# Mutating a nanobody against an MmcQ/YjbR family protein

The target is an MmcQ/YjbR family DNA-binding protein from Coprobacillus cateniformis.

Target sequence: MKTRQEIITYCLTYQNVYEDYPFSDTNWTCMRHHENHKIFAWIFERNGSIWVNVKGTKGWLDFFREKYKSVVPGYHLSKEHWNSIILDGTVDPKDIEIMIQESYDITLVKRKRK

Starting nanobody, numbered sequentially along the chain: QVKLEESGGGSVQTGGSLRLTCAASGRTSSIYITGWFRQAPGKEREFVSGIQLSDGDKGYADSVKGRFTISRDNAKNTVDLQMNSLKPEDTAIYYCAAKAYDYSSGYRSYKDYWGQGTQVTVSS

Backbone model:
């Protein structure tokens, strides 16, 4: 996974999601839930690579930052809640999918269940 | 689907050691990361250490690097945290947590599973 279209295509495999362009600058693709319209992935080009911003739990965000030099604190987002994945071929695609899936799950509106 | 049980907590003096064990049961083949978190009174729960089970890669919070070691035993479905050179600020409830695939919602998702916690108390 290295291209914008590969990431968009992967994100569209999730249930009840859509691609959106919230700015006139179409470099900024966001993937949203239909249910609550929250963004679970930002996809953009920076410095010759595609970047993907994903939300995560603070401790698990730190795990992936330590594992990969190409996983860094979220660009233009809360560093406590977001990572940026730089798609330069050094991040295992399985881990990219894991990070996107976590972002998808935690950005759904969650109701207390017992 | 996944149950986690911590053991090995207790009281120890500053400089002492403890070994925590997280035993997983249920659909343990769905777990891809297991980790330890801790929560001291009046503080938010914080990451301590984690291990990715597929490749054995490990992570540590800066506050515990060099003192704590995470390890796993796939045959026993356990993940251990060896805690050395303990300090009073390590006093907390320690929780085992796992990230695992969950198919109960009719689609592939990931869920966090948590143990009930084990108390670690480090006295002066």
């Amino acid at each position: 996974m290295k291209t914008r279209q590969e990431i968009i295509t992967y994100c569209l495999t999730y249930q009840n999601v859509y691609e959106d362009y919230p700015f006139s600058d179409t470099n900024w693709t966001c993937m949203r839930h239909h249910e609550n319209h929250k963004i679970f992935a930002w996809i953009f080009e920076r410095n010759g690579s595609i970047w993907v911003n994903v939300k995560g739990t603070k401790g698990w965000l730190d795990f992936f930052r330590e594992k990969y030099k190409s996983v860094v604190p979220g660009y233009h987002l809360s560093k406590e809640h977001w990572n940026s994945i730089i798609l330069d071929g050094t991040v295992d695609p399985k881990d990219i999918e894991i990070m996107i899936q976590e972002s998808y799950d935690i950005t759904l509106v969650k109701r207390k269940r017992k | 689907q996944v149950k986690l049980e911590e053991s090995g907590g207790g009281s120890v003096q500053t400089g002492g050691s403890l070994r925590l064990t997280c035993a997983a049961s249920g659909r343990t083949s769905s777990i891809y990361i297991t980790g330890w978190f801790r929560q001291a009174p009046g503080k938010e729960r914080e990451f301590v250490s984690g291990i990715q089970l597929s490749d054995g890669d490990k992570g540590y919070a800066d506050s515990v690097k060099g003192r704590f070691t995470i390890s796993r035993d796939n045959a026993k479905n356990t993940v251990d945290l060896q805690m050395n050179s303990l300090k009073p600020e390590d006093t907390a409830i320690y929780y085992c947590a796992a990230k695992a695939y969950d198919y109960s919602s009719g689609y592939r998702s990931y869920k966090d599973y948590w143990g009930q916690g084990t108390q670690v108390t480090v006295s002066s």

All structures and binding effects described here are computed rather than measured.

1. Mutant Lys58Arg/Arg108Leu; predicted target binding is diminished. The starting design remains the template, the sequence each candidate is built on and compared with. Its Lys58 (CDR2) only grazes target Phe63, while Arg108 (CDR3) hydrogen-bonds to target Tyr10 and, through its backbone, Gln101. Leucine cannot make the side-chain bond, a plausible cost, but the candidate has no reliable pose to inspect.

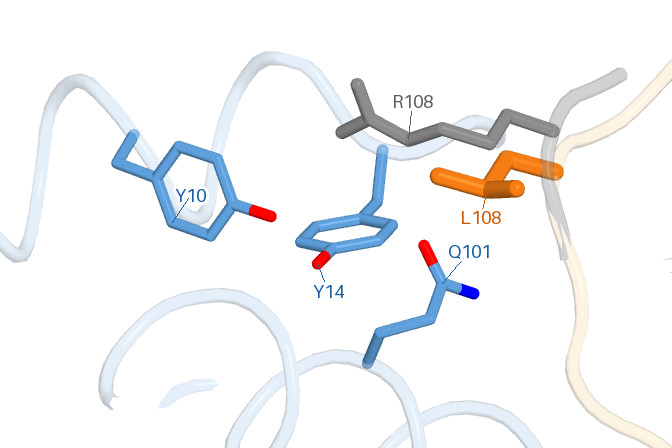
Arg108Leu near target Tyr10, Tyr14 and Gln101, with the old side chain gray, the new one orange and target residues blue. Each close-up shows one of several predicted models, with close polar atoms joined by dashes; a bond that most other predictions lack is treated as absent in the text.

2. Here Lys58Ala/Ser109Asp is examined, and it lowers predicted binding. Ser109 (CDR3) lies loosely against target Gln101 and Asp105, so an aspartate might be repelled by the latter. The binding mode is uncertain, leaving that a guess.

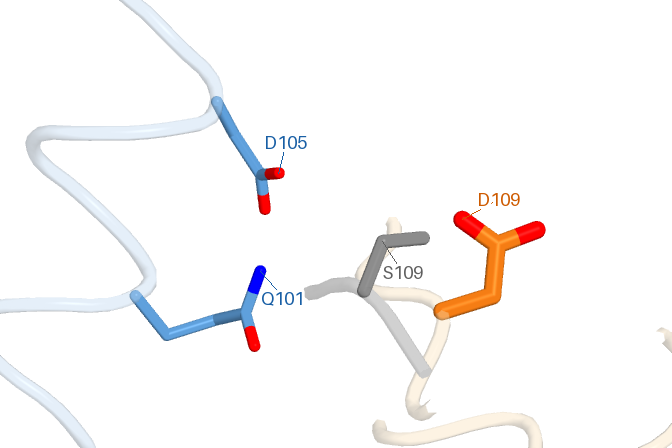
Ser109Asp, laid onto the template's pose, beside target Gln101 and Asp105.

3. Once Gly50Thr/Ser54Gly is in the sequence, expected affinity is lower. These CDR2 residues only brush target Phe63 and Lys94, respectively. Such light contacts do not explain the loss, and no dependable complex emerges.

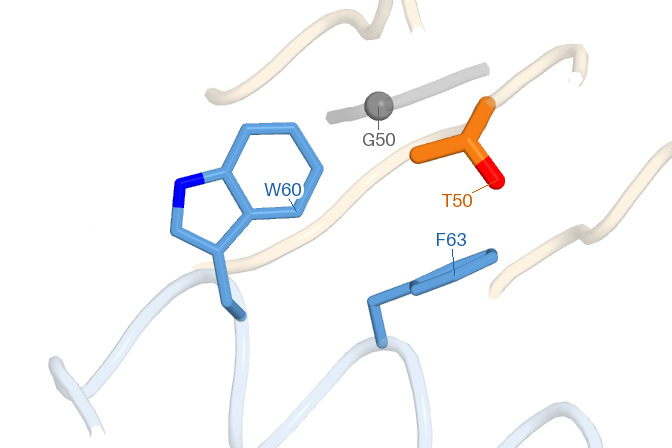
Gly50Thr near target Trp60 and Phe63.

4. Mutant Tyr32Phe/Ile33Val; modelled binding is diminished. In CDR1, Tyr32 rests on target Ile98, and Ile33 sits against target Trp60, Phe63 and Phe64. The shorter valine may underfill this aromatic patch, though Tyr32 also loses its hydroxyl and the pose is unresolved.

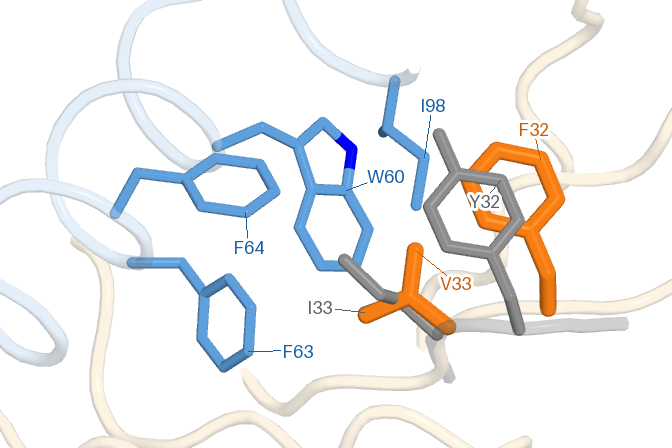
Ile33Val and Tyr32Phe with target Trp60, Phe63, Phe64 and Ile98.

5. Here Gly35Thr/Gly59Pro is examined, and predicted binding is essentially unaffected. Position 35 (CDR1) still just skims target Trp60, while Pro59 (CDR2) turns a marginal contact into packing against target Trp60 and Phe63. The pose shifts, however, and Ile33 leaves target Phe63 and Phe64, so gains and losses may cancel. The template stays.

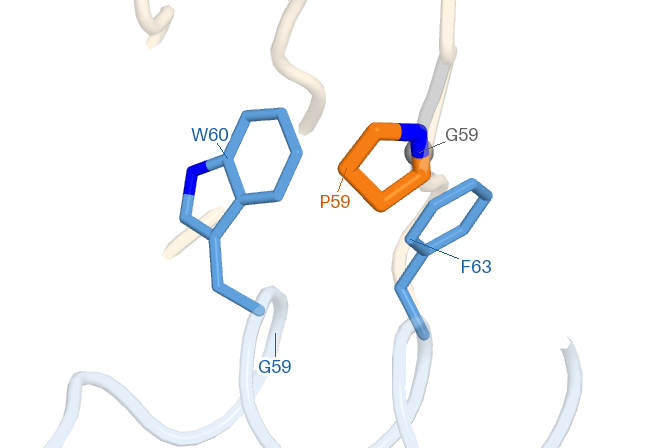
Gly59Pro near target Gly59, Trp60 and Phe63, with the old binder laid onto the new pose.

6. With Ile33Val/Asp112Leu in the sequence, expected affinity is lower. Asp112 (CDR3) has only glancing contact with target Thr57 and Trp60. The candidate cannot be placed reliably, but the recurrence of Val33 casts suspicion on trimming the isoleucine.

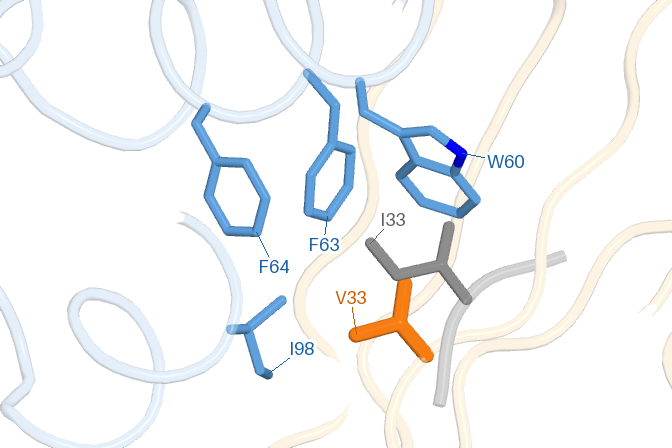
Ile33Val with target Trp60, Phe63, Phe64 and Ile98.

7. Mutant Ile33Leu/Arg108Ala; predicted binding is diminished. Leucine keeps the volume of Ile33 but branches differently against the target's aromatic rings, and alanine removes the group that reaches target Tyr10. Either could be responsible, and the pose is too uncertain to tell.

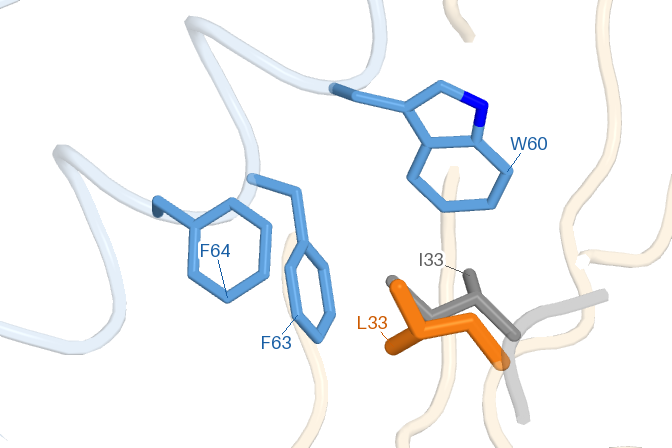
Ile33Leu against target Trp60, Phe63 and Phe64.

8. Here Tyr107Leu/Arg108Gln is examined, and it weakens computed binding. This CDR3 pair gives up the ring lying against target Tyr104 and the long cation bonding to target Tyr10. Glutamine can still hydrogen-bond, perhaps with too little reach, but no trustworthy pose is available to check.

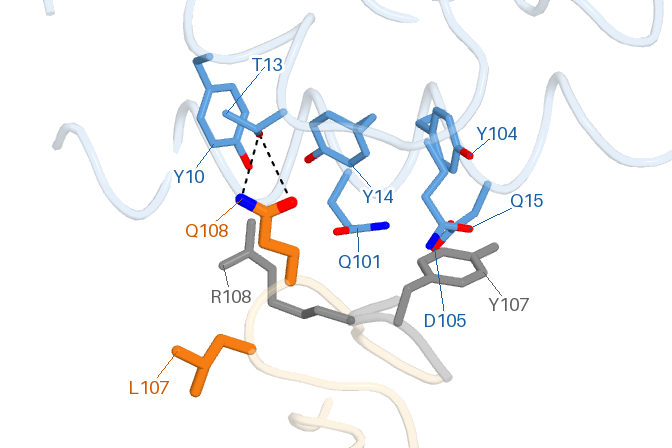
Arg108Gln and Tyr107Leu near target Tyr10, Tyr14, Gln101 and Tyr104.

9. Once Tyr32Lys/Ile33Thr is introduced, expected affinity is lower. A charge and a hydroxyl now occupy positions that faced target Ile98 and the aromatic patch. Burying polar groups there is probably costly, although the binding mode is again undetermined.

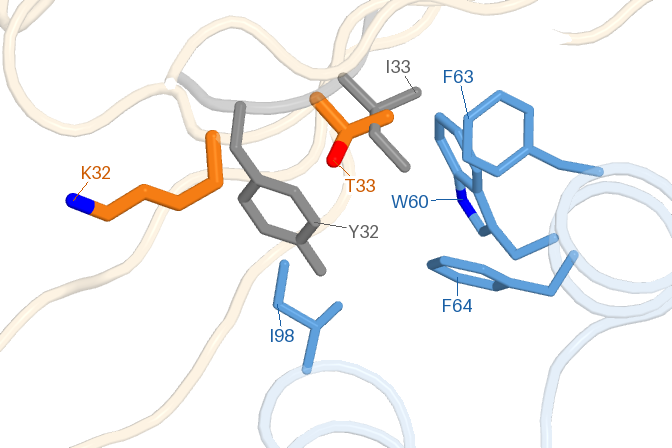
Ile33Thr and Tyr32Lys with target Trp60, Phe63, Phe64 and Ile98.

10. Mutant Gln52Gly/Asp57Gly; predicted binding is greatly enhanced, and this becomes the template. In CDR2, Gln52 hydrogen-bonded to target Lys67 and Asp95, and Asp57 formed a salt bridge with that lysine. The glycines make only light contact, around target Phe63, while binder Asp112 gains a hydrogen bond to target Trp60. Lost bonds hardly explain a gain; possibly the smaller, more flexible residues let the loop settle better.

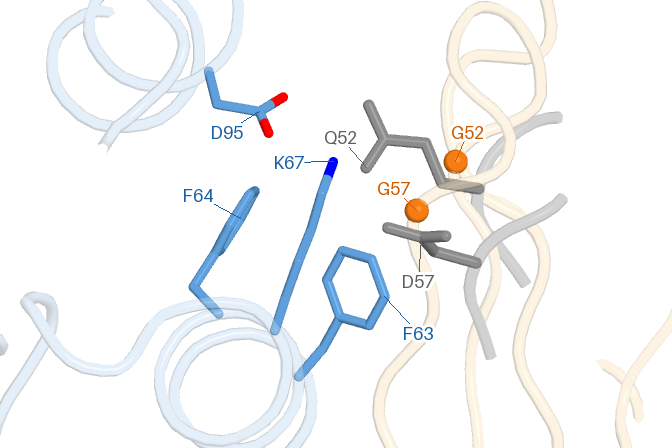
Gln52Gly and Asp57Gly near target Phe63, Phe64, Lys67 and Asp95.

11. Here Lys58Thr/Lys99Leu is examined. It enhances predicted binding and is carried forward. Thr58 stays as peripheral as the lysine was. Leu99 (CDR3) keeps the packing against target Trp60 but gives up a salt bridge to target Glu102. A hydrocarbon may suit the indole better than a partly buried charge, though the two mutations are not separated.

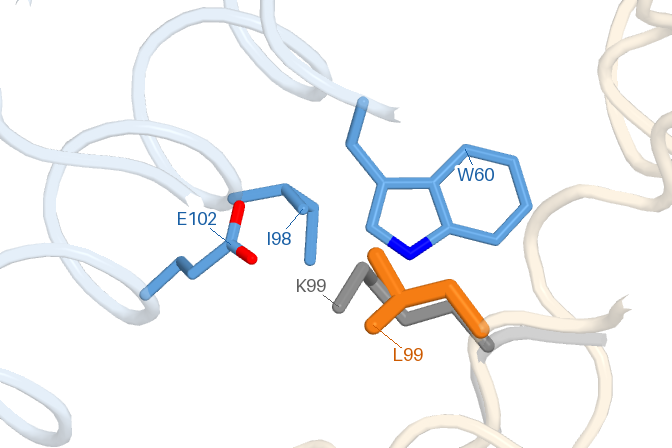
Lys99Leu with target Trp60, Ile98 and Glu102.

12. With Gly50Tyr/Tyr110Phe in the sequence, expected affinity is much lower. Phe110 (CDR3) keeps the tyrosine's contacts with target Ile98 and Gln101. Tyr50 newly presses against target Phe63 and Lys67, but the pose moves: Ile33 loses target Trp60 and Phe64, and binder Asp55 loses its salt bridge to target Lys67. The added ring probably wedges the surfaces apart.

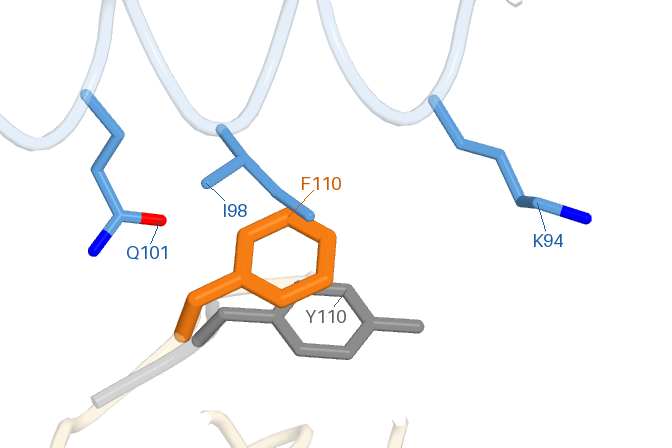
Tyr110Phe near target Lys94, Ile98 and Gln101, with the old binder laid onto the new pose.

13. Mutant Gly35Arg/Gly59Gln; modelled binding is sharply diminished, with no credible pose. The glycines lie close to target Trp60 and Phe63, respectively. Since threonine and proline were tolerated here, the likely trouble is long polar side chains crowding the aromatic surface.

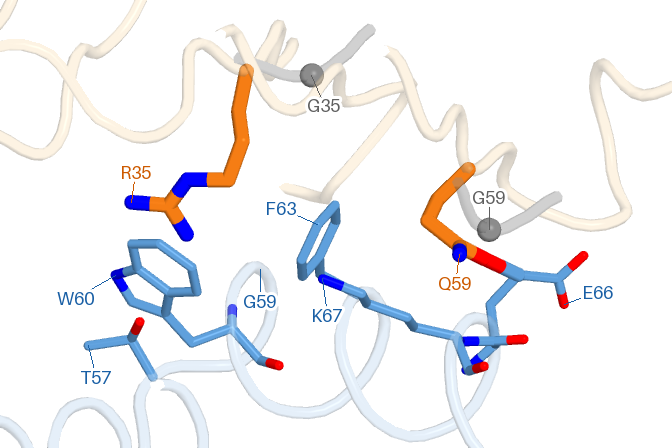
Gly59Gln and Gly35Arg near target Trp60, Phe63, Glu66 and Lys67.

14. Here Thr58Pro/Arg108Lys is examined, and it reduces predicted binding. Pro58 has no persistent target contact. Lys108 keeps the charge but loses the backbone hydrogen bond to target Gln101, suggesting that charge alone does not replace arginine. New hydrogen bonds from binder Ser54 to target Lys67 and Asp95 apparently do not compensate.

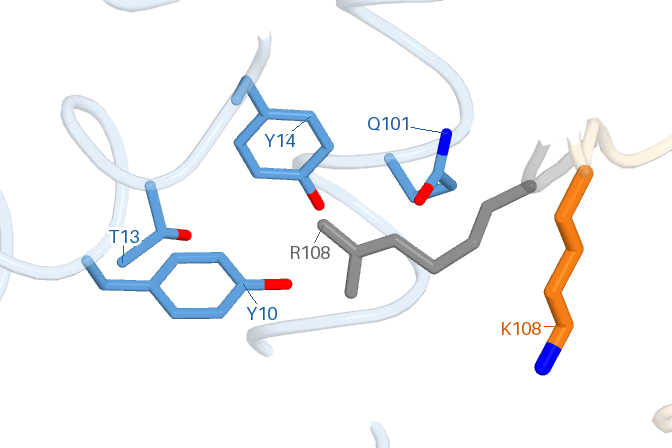
Arg108Lys near target Tyr10, Thr13, Tyr14 and Gln101.

15. Once Tyr32Leu/Tyr107Arg is in the sequence, expected affinity is higher, making this the template. Leu32 retains the contact with target Ile98 without the tyrosine's hydrogen bond to target Asp95. Tyr107 had come to merely graze target Asp105, whereas Arg107 forms a salt bridge with target Glu35, hydrogen-bonds to Tyr104 and lies along Leu108. Its length and charge probably account for much of the gain.

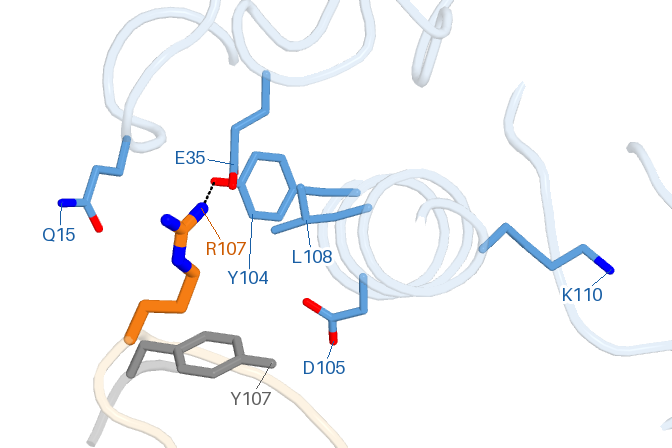
Tyr107Arg with target Glu35, Tyr104, Asp105 and Leu108.

16. Mutant Gly57Leu/Leu99Asn; predicted binding is greatly diminished. Leu57 now leans on target Lys67, but Asn99 leaves target Trp60 for Ile98. Binder Ala97 also loses that tryptophan, and Arg107 its salt bridge. Withdrawing nonpolar cover from the indole is a likely cause.

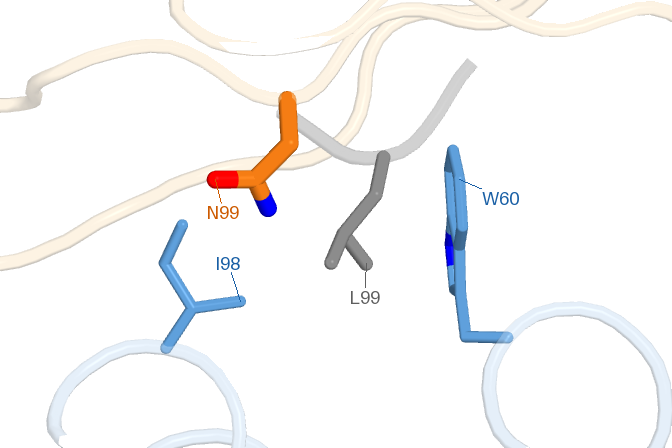
Leu99Asn with target Trp60 and Ile98.

17. Here Gly57Tyr/Leu99Tyr is examined. Predicted binding is about the same, so the template stands. Tyr57 meets target Phe63 and Lys67, hydrogen-bonding to the lysine's backbone, and Tyr99 spans target Trp60 and Ile98. Position 57 can thus take bulk, and covering the tryptophan may matter more. Losing the Arg107 salt bridge and the Leu32 packing perhaps offsets the gains.

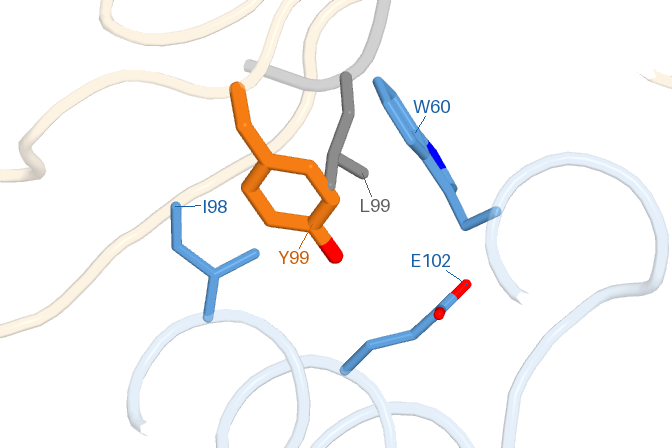
Leu99Tyr with target Trp60, Ile98 and Glu102.

18. With Asp55Ser/Ala98Val in the sequence, expected affinity is essentially unchanged, and the template is kept. Asp55 (CDR2) pairs with target Lys67 but sits near the like-charged Asp92 and Asp95. Ser55 trades both attraction and repulsion for hydrogen bonds to target Lys67 and Asp95, seemingly an even exchange. Binder position 98 (CDR3) still only skims target Trp60.

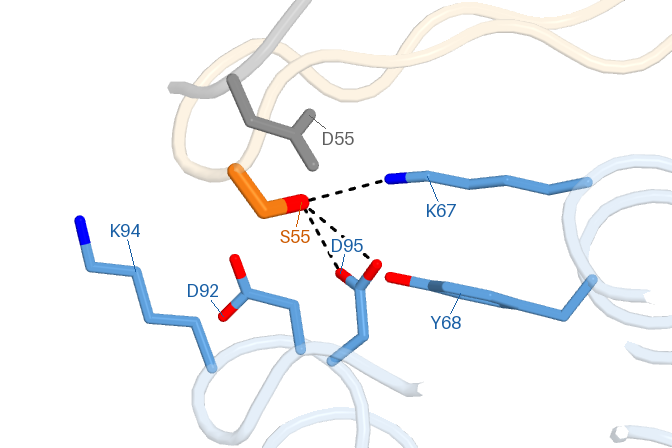
Asp55Ser among target Lys67, Asp92, Lys94 and Asp95.

19. Mutant Ile33Thr/Thr58Pro; computed binding is strongly diminished. Thr33 holds target Trp60 and Phe63 but no longer reaches Phe64. Pro58 again falls out of contact, and Asp55 loses its salt bridge. An underfilled patch and a distorted CDR2 may both contribute.

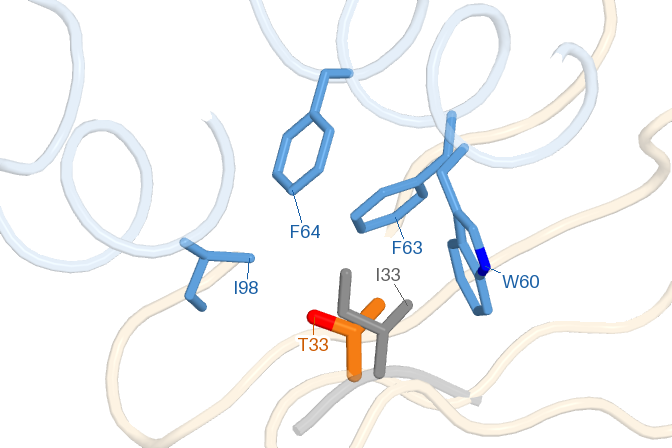
Ile33Thr with target Trp60, Phe63, Phe64 and Ile98.

The best design is candidate 15, carrying Tyr32Leu/Gln52Gly/Asp57Gly/Lys58Thr/Lys99Leu/Tyr107Arg. It has a confidently modelled interface and is predicted to bind far better than the start.

Final sequence: QVKLEESGGGSVQTGGSLRLTCAASGRTSSILITGWFRQAPGKEREFVSGIGLSDGGTGYADSVKGRFTISRDNAKNTVDLQMNSLKPEDTAIYYCAALAYDYSSGRRSYKDYWGQGTQVTVSS

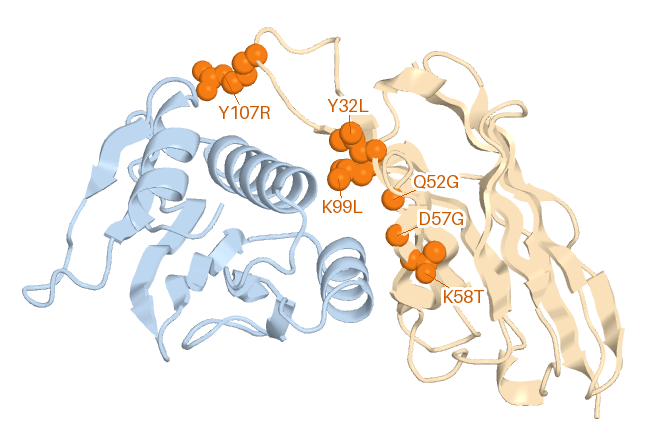
The final complex, with the target pale blue, the binder pale orange and side chains that differ from the start as orange spheres.

Mutations always came in pairs, so single-position preferences are inferences. The predictions favor nonpolar cover for target Trp60, Phe63, Phe64 and Ile98: isoleucine at binder position 33, leucine at 32 and leucine or tyrosine at 99, supported by framework Phe37 and Phe47. In CDR3 they favor Arg107 reaching target Glu35 and Tyr104, Arg108 against target Tyr14 and Gln101, and Tyr110 across target Ile98 and Gln101. In CDR2 they favor glycine at 52 and 57, with aspartate or serine at 55 facing target Lys67.

They disfavor replacing binder Ile33, Gly50 or Arg108, as well as proline at 58, long polar side chains at 35 and 59, and a small polar residue at 99. Keeping the aromatic patch covered appears to matter more than adding contacts around it.